# Side-chain preferences of a minibinder against an HxlR family regulator

The target is an HxlR family transcriptional regulator from Gammaproteobacteria.

Target sequence: MAKSQCSLIKNNLEKNSVHTCNAQLTSPIVAAVNMLSGKWKVVILYQLRHKTLRFGELKSVIPNISQKTLTQQLRALEENKLVTRHVYAEIPPRVEYSLTPLADKLSPTLDLLCDWGKLI

Starting binder sequence: DYYYYRYFFYSIYEYFKDAIRNGNEEDAYDFIESGRVFVEMIPEENGDEDKAEERGDEIEDLMEDILDAARQGEDYEEYEEKIRRFLSQ

Predicted complex (target, then binder):
Amino acid sequence: MAKSQCSLIKNNLEKNSVHTCNAQLTSPIVAAVNMLSGKWKVVILYQLRHKTLRFGELKSVIPNISQKTLTQQLRALEENKLVTRHVYAEIPPRVEYSLTPLADKLSPTLDLLCDWGKLI
Amino acid sequence: DYYYYRYFFYSIYEYFKDAIRNGNEEDAYDFIESGRVFVEMIPEENGDEDKAEERGDEIEDLMEDILDAARQGEDYEEYEEKIRRFLSQ
Repeated sequence: MAKSQCSLIKNNLEKNSVHTCNAQLTSPIVAAVNMLSGKWKVVILYQLRHKTLRFGELKSVIPNISQKTLTQQLRALEENKLVTRHVYAEIPPRVEYSLTPLADKLSPTLDLLCDWGKLI
Repeated sequence: DYYYYRYFFYSIYEYFKDAIRNGNEEDAYDFIESGRVFVEMIPEENGDEDKAEERGDEIEDLMEDILDAARQGEDYEEYEEKIRRFLSQ
């Protein structure tokens, strides 16, 4: 997420005491929500807990996700440094996905979210 | 010129066709992914990453169309011809 507008406001407001940027720009819960937003990202991350999956394997364990949607979600997760794409130079190339160390720190949280989901 | 890369793509495509013939949809989707990733790695003039991604998206769409047509017992020669033209540019 680009913070350039808030950075410009912060730079221009050094002469005045304005506090609107500090809490919103640095809120950890807002940052987490922005990284995980949408229907599919949390589900994909959950399926990749403690394992490396091929694209077809990942698609098969997530009901109703289309090929194109999964591609788009994996690109977004990779761009946000939550997923690593592994391309092995064989014929045909084998493409696998796993969590980054940053995303792996979410694994206990995703387990708790799943537990909560069992109650509803 | 993509002539050299055409040979490598069609080796992937043969695995894709085998997966279709064997009814192995999980492998078929894997080989669509392999084809998309390979085509994205073909060098683009000016290093245009957006064009590389668009190229991968087009191949993915055409291969998925082939898979869908094959599932329905429909002819997919039209989509194969589009791939041939696309990779000959």

All structures and binding effects described here are computed predictions, and none is an experimental finding.

## 1. Binder positions 12 and 32

The first design mutates isoleucine 12 to arginine and isoleucine 32 to valine. In the starting binder, which serves as the baseline, Ile12 (helix 1) rests against target Pro92 and Pro93, and Ile32 (helix 2) against target Gln67. Should both mutations be adopted, the target is predicted to be held far more weakly, so neither is kept. Arg12 hydrogen-bonds to the backbone of target Ala89 but leaves Pro92. A charged side chain may suit this nonpolar loop poorly, although Val32 could share the blame.

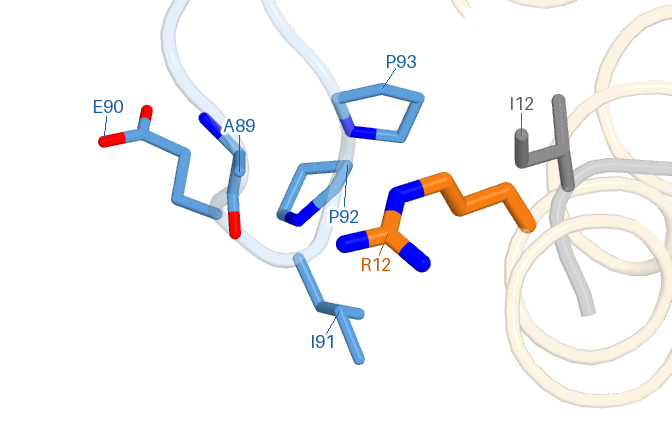
Isoleucine 12 to arginine beside target Ala89, Pro92 and Pro93, with the old side chain gray, the new one orange and target residues blue. These views use one predicted model apiece and draw its polar contacts as dashes; the text counts only contacts that most of the models share.

## 2. Binder position 57

Mutating aspartate 57 to glutamine alters a helix 3 residue that forms a salt bridge with target Arg75. If we introduce it, we see much looser predicted binding, and the baseline stands. Gln57 only grazes target Lys68, and binder Glu26 and Asp27 lose their bridges to target Arg54. A neutral amide probably cannot replace the charge opposite the target's Arg75.

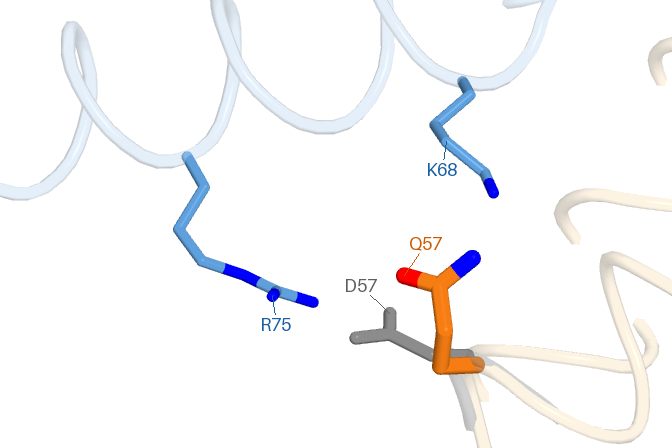
Aspartate 57 to glutamine, with target Lys68 and Arg75.

## 3. Binder position 30

This design changes aspartate 30 to alanine in helix 2. The aspartate pairs with target Arg54 and hydrogen-bonds to the target backbone at Phe55 and Gly56. The mutation counts as a large predicted loss and is discarded. Ala30 scarcely reaches the target, and its methyl group can make neither interaction, which suggests that the carboxylate anchors this part of the helix.

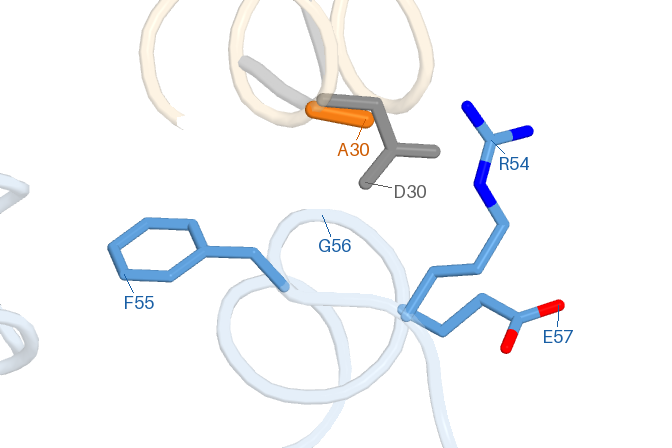
Aspartate 30 to alanine, with target Arg54, Phe55 and Gly56.

## 4. Binder position 40

Glutamate 40 to aspartate shortens a helix 2 side chain that bridges to target Arg75. Carrying it, the binder is impaired in predicted binding relative to the baseline, so Glu40 stays. Asp40 keeps the charge but loses the salt bridge, presumably because it falls one methylene group short.

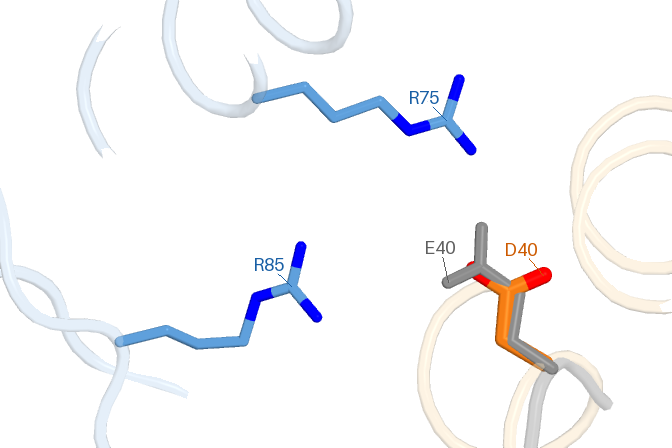
Glutamate 40 to aspartate, with target Arg75 and Arg85.

## 5. Binder positions 36 and 60

Arginine 36 to glutamine is paired with glutamate 60 to leucine. Binder Arg36 lies against target Thr71, near the target's like-charged Arg75 and Arg85, while binder Glu60 hydrogen-bonds to target Gln67 and Thr71. With both in place, the target is expected to be held more weakly, and the pair is dropped. Gln36 makes only marginal contact, and Leu60 none that persists. The lost interactions may outweigh any relief of repulsion.

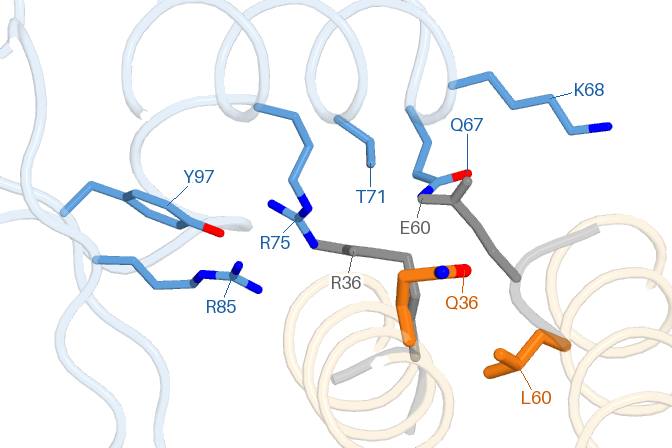
Arginine 36 to glutamine and glutamate 60 to leucine, with target Gln67, Thr71 and Arg75.

## 6. Binder position 64

Glutamate 64 to lysine reverses the charge of a helix 3 residue lying against target Gln67. On introducing it, we see roughly steady predicted binding, and the baseline is retained. Lys64 touches the same glutamine, so this contact apparently does not depend on charge.

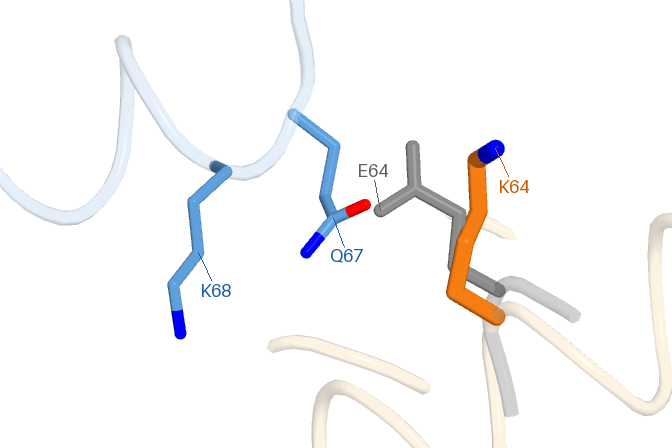
Glutamate 64 to lysine, with target Gln67 and Lys68.

## 7. Binder positions 26 and 40

Here glutamate 26 to arginine accompanies glutamate 40 to glutamine. The glutamates bridge to target Arg54 and Arg75, respectively, and the first also touches target Gly56 and Glu57. The pair amounts to a predicted loss for binding and is set aside. Arg26 hydrogen-bonds to target Ser60, but both bridges disappear, as does that between binder Asp27 and target Arg54. Poorer charge complementarity is the likely cause, though the two contributions cannot be separated.

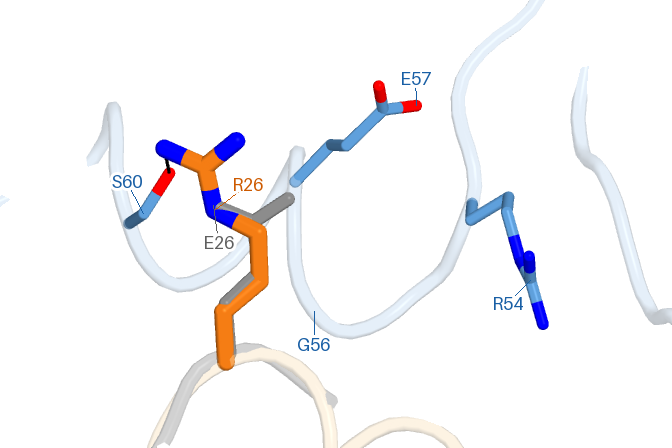
Glutamate 26 to arginine, with target Arg54, Glu57 and Ser60.

## 8. Binder positions 30 and 60

Aspartate 30 to lysine is combined with glutamate 60 to leucine. The aspartate engages target Arg54, Phe55 and Gly56, and the glutamate target Gln67 and Thr71. Carrying both, the binder is severely impaired in predicted binding, and the baseline remains. No reliable bound arrangement emerges, so the new contacts are unknown. Lys30 would plausibly repel target Arg54, and its side chain cannot accept hydrogen bonds from the backbone.

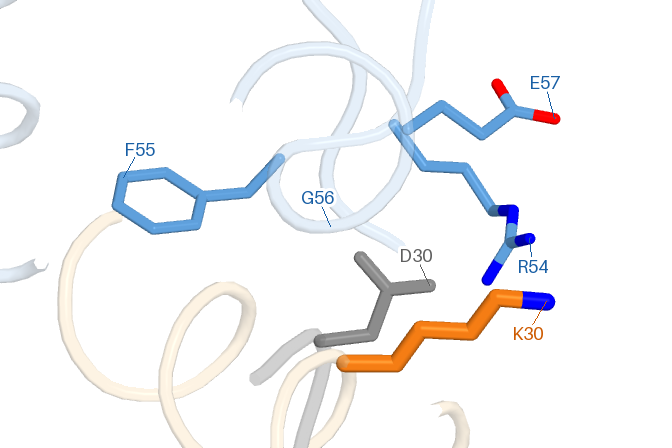
Aspartate 30 to lysine, overlaid on the baseline pose, with target Arg54, Phe55 and Gly56.

## 9. Binder position 40

Glutamate 40 to arginine replaces a salt-bridge partner of target Arg75. Should it be adopted, the modelled hold on the target becomes far weaker, so it is rejected. The bridge is gone and Arg40 sits near target Arg85, probably adding repulsion to the lost attraction.

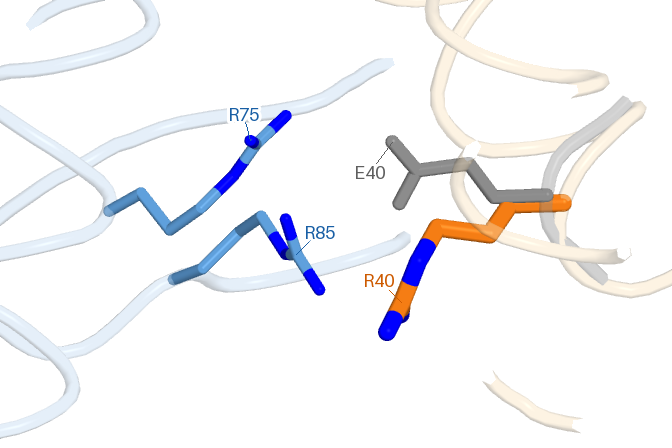
Glutamate 40 to arginine, with target Arg75 and Arg85.

## 10. Binder position 34

Serine 34 to threonine adds a methyl group to a helix 2 residue that touches target Pro93 and hydrogen-bonds to its backbone. If we introduce it, we see tighter predicted binding, and this design becomes the baseline. Thr34 gives up the hydrogen bond but lies against target Pro93, Arg94 and Val95. Nearby contacts shift too, with binder Phe8 reaching target Ala89 and binder Phe38 target Val87. Broader packing seems to be worth more here than the polar contact.

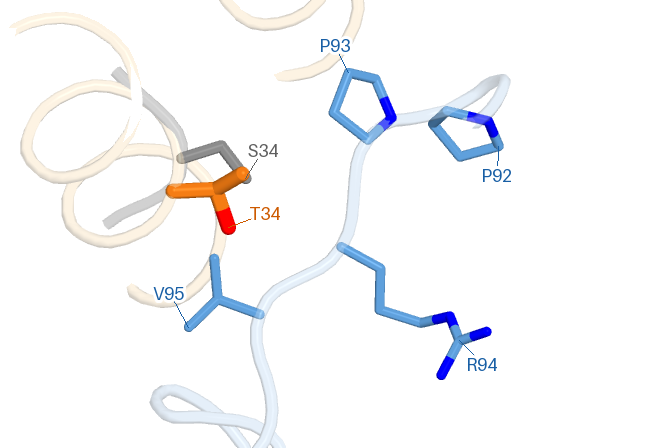
Serine 34 to threonine, with target Pro93, Arg94 and Val95.

## 11. Binder position 31

Phenylalanine 31 to leucine replaces a ring that now only brushes target Pro92 and Pro93. The mutation is best described as about neutral for predicted binding and is not retained. Leu31 has no lasting target contact, suggesting that the ring contributes little in this baseline.

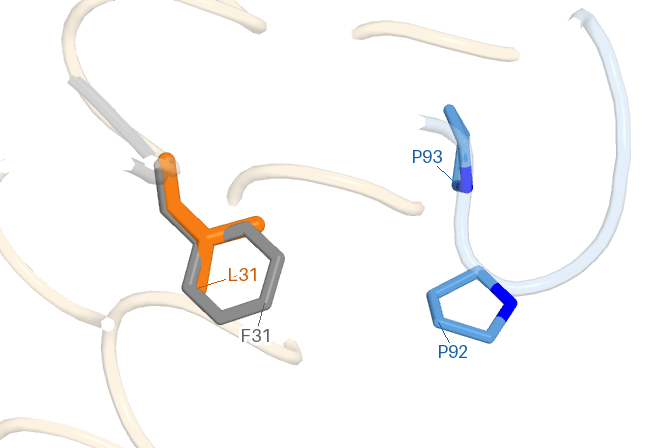
Phenylalanine 31 to leucine, with target Pro92 and Pro93.

## 12. Binder position 60

Glutamate 60 to tyrosine alters a residue that touches target Gln67 and hydrogen-bonds to target Thr71. Carrying it, the binder falls far below the baseline in predicted binding, and Glu60 stays. Yet Tyr60 keeps that hydrogen bond, adds one to the backbone of target Gln67 and meets target Lys68. These contacts do not explain the loss.

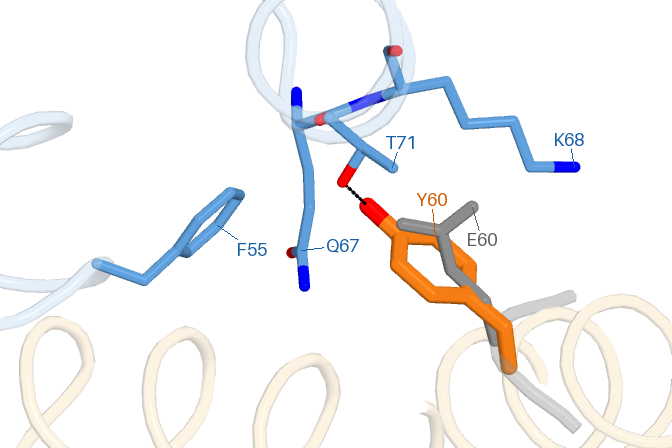
Glutamate 60 to tyrosine, with target Gln67, Lys68 and Thr71.

## 13. Binder position 40

Glutamate 40 to isoleucine puts a branched hydrocarbon in place of an acid paired with target Arg75. Were it adopted, the target would be held more weakly according to the prediction, so the baseline stands. Ile40 finds no stable partner. Together with the aspartate and arginine variants, this implies that the position needs both negative charge and reach.

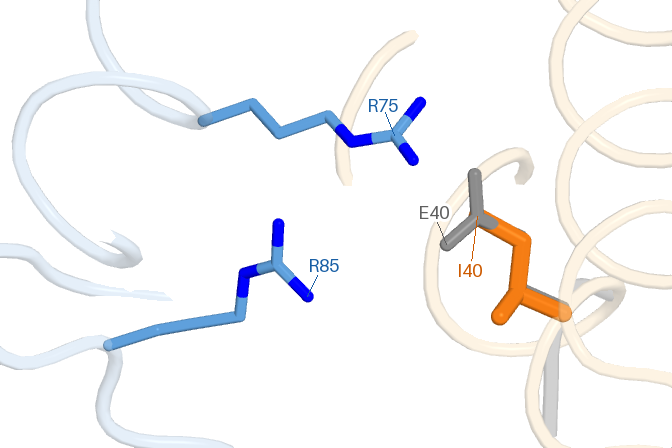
Glutamate 40 to isoleucine, with target Arg75 and Arg85.

## 14. Binder positions 36 and 64

Arginine 36 to lysine and glutamate 64 to arginine alter residues lying against target Thr71 and Gln67, respectively. When we introduce both, predicted binding loosens, and neither is kept. Lys36 still touches target Thr71 and Arg64 hydrogen-bonds to target Gln67, but binder Asp57 loses its bridge to target Arg75. That indirect loss may account for the result, though it cannot be assigned to either mutation.

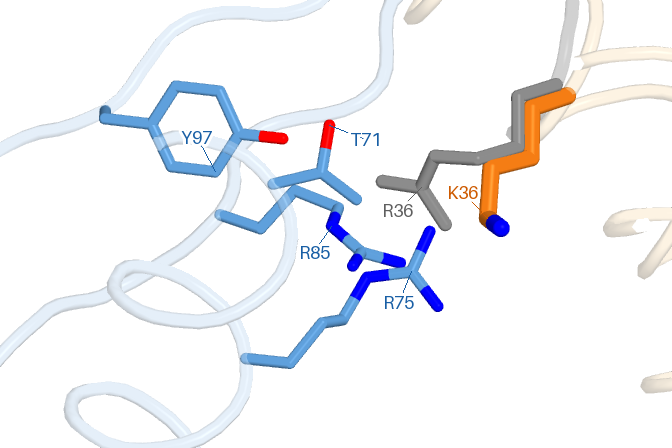
Arginine 36 to lysine, with target Thr71, Arg75 and Arg85.

## 15. Binder positions 26 and 53

Glutamate 26 to lysine and glutamate 53 to lysine reverse two charges that currently pair with target Arg54 and Arg75, respectively. The combination rates as roughly neutral for predicted binding, and the baseline is unchanged. Both bridges go, but Lys26 stays against target Gly56, Glu57 and Ser60, and Lys53 pairs with target Glu79. The new bridge may offset the losses.

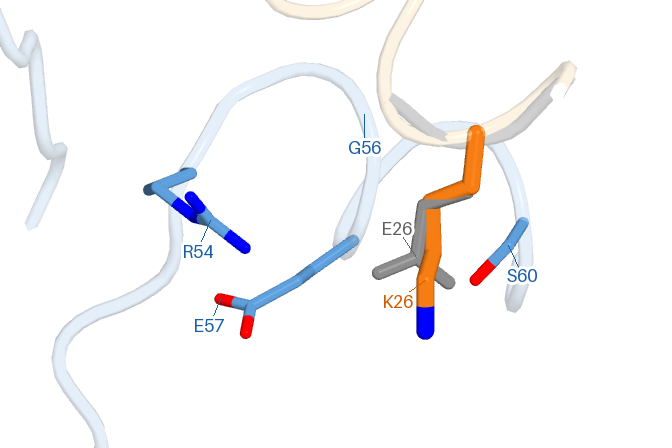
Glutamate 26 to lysine, with target Arg54, Glu57 and Ser60.

## 16. Binder positions 26 and 33

This design combines glutamate 26 to valine with glutamate 33 to aspartate. Binder Glu26 bonds to target Arg54 and Ser60 but lies near the target's like-charged Glu57; binder Glu33 touches target Phe55 and hydrogen-bonds to target Tyr97. Carrying both, the binder is improved in predicted binding and becomes the baseline. Val26 rests on target Gly56 and Glu57, while Asp33 preserves its predecessor's contacts. Reduced repulsion at position 26 or a less flexible acid at 33 could explain the gain, but neither is tested alone.

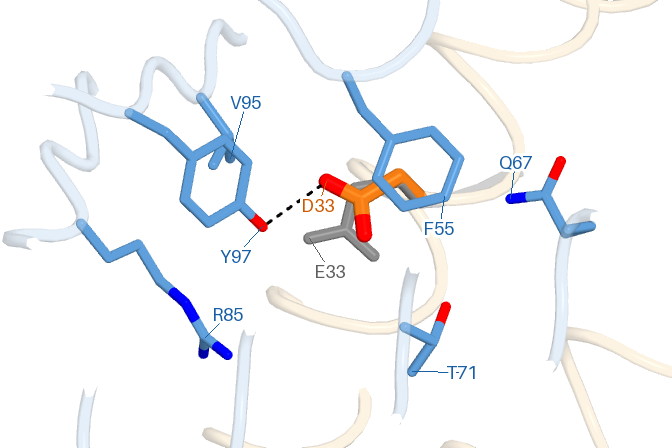
Glutamate 33 to aspartate, with target Phe55 and Tyr97.

## 17. Binder position 60

Glutamate 60 to methionine exchanges the acid beside target Gln67 and Thr71 for a flexible nonpolar chain. Should it be adopted, a weaker hold on the target is expected, so it is not carried forward. Met60 makes no persistent contact, and binder Ile32 and Arg36 also part from those two target residues. Loosening along this target helix is a possible cause.

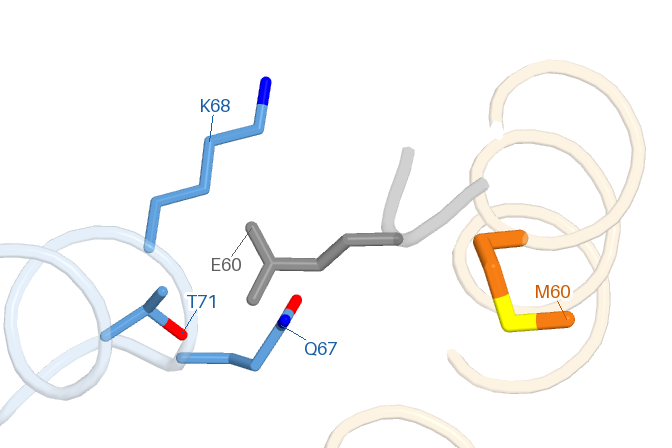
Glutamate 60 to methionine, with target Gln67, Lys68 and Thr71.

## 18. Binder position 15

Tyrosine 15 to histidine changes the helix 1 ring that lies against target Pro92. If we introduce it, computed binding stays about level, and Tyr15 is retained. His15 meets the same proline, so a smaller ring appears sufficient.

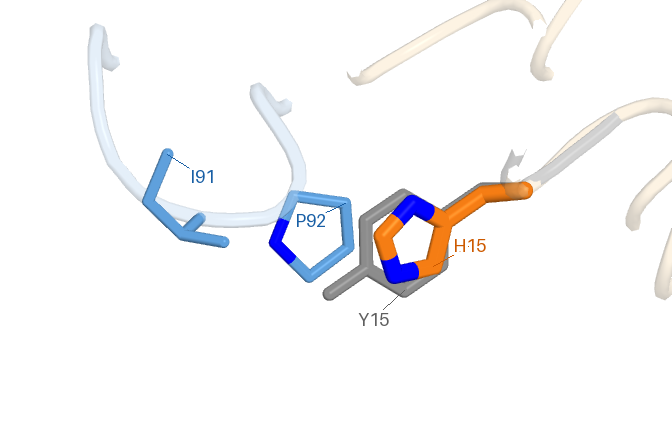
Tyrosine 15 to histidine, with target Ile91 and Pro92.

## 19. Binder positions 8 and 60

Phenylalanine 8 to threonine is paired with glutamate 60 to methionine. The ring touches target Ala89 and Pro93, and the acid target Gln67 and Thr71. The pair counts as about neutral for predicted binding and is not adopted. Thr8 hardly reaches the target, but Met60 now settles against target Phe55, Gln67 and Thr71. This packing may compensate for the lost glutamate, although the contacts do not reveal why methionine behaves differently alongside Thr8.

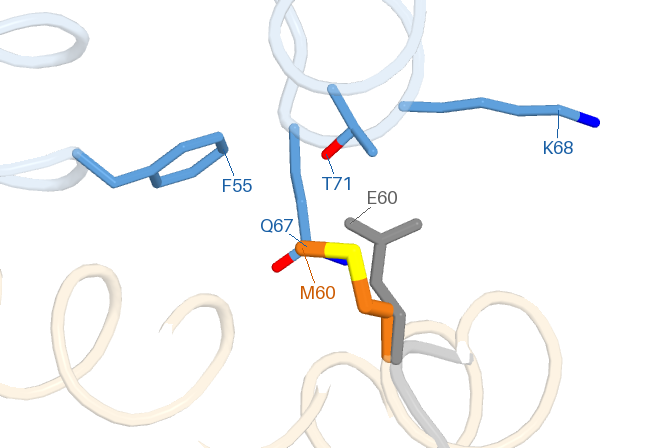
Glutamate 60 to methionine, with target Phe55, Gln67 and Thr71.

## The best design and what the target favors

Design 16 has the best predicted binding. It differs from the start by serine 34 to threonine, glutamate 26 to valine and glutamate 33 to aspartate, and its interface is modelled with confidence.

Final binder sequence: DYYYYRYFFYSIYEYFKDAIRNGNEVDAYDFIDTGRVFVEMIPEENGDEDKAEERGDEIEDLMEDILDAARQGEDYEEYEEKIRRFLSQ

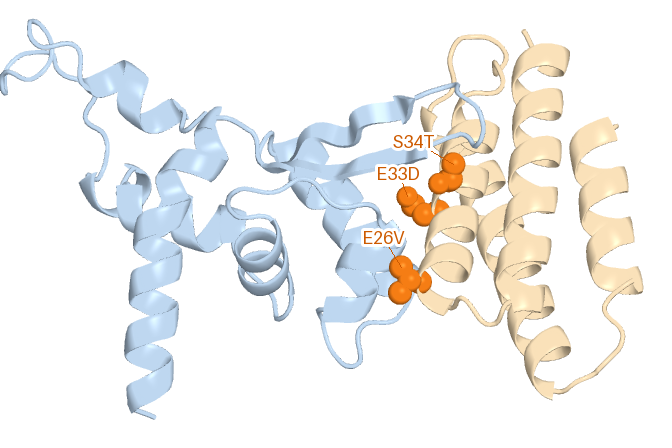
The final complex, with the target pale blue, the binder pale orange and side chains that differ from the start as orange spheres.

The predictions favor well-placed acids on binder helices 2 and 3, facing the target's basic surface. Binder Asp30 engages target Arg54 and the adjoining backbone, while binder Glu40 and Asp57 share target Arg75, with glutamate's full length preferred at 40. Glutamate is also the safest choice at binder position 60, opposite target Gln67 and Thr71.

Along the target's nonpolar loop and strands, from Val87 to Val95, the predictions favor packing: threonine at binder position 34, accompanied in the modelled complex by Ile12, Val37 and Phe38. Binder Val26 and Asp33 are favored as a pair, and positions 15, 31 and 64 tolerate the single mutations tried.

The predictions argue against neutralizing binder positions 30, 40 or 57, placing a positive charge at 40 or tyrosine at 60, and, on the weaker evidence of paired mutations, placing a positive charge at 12 or 30. Added contacts alone do not ensure better predicted binding.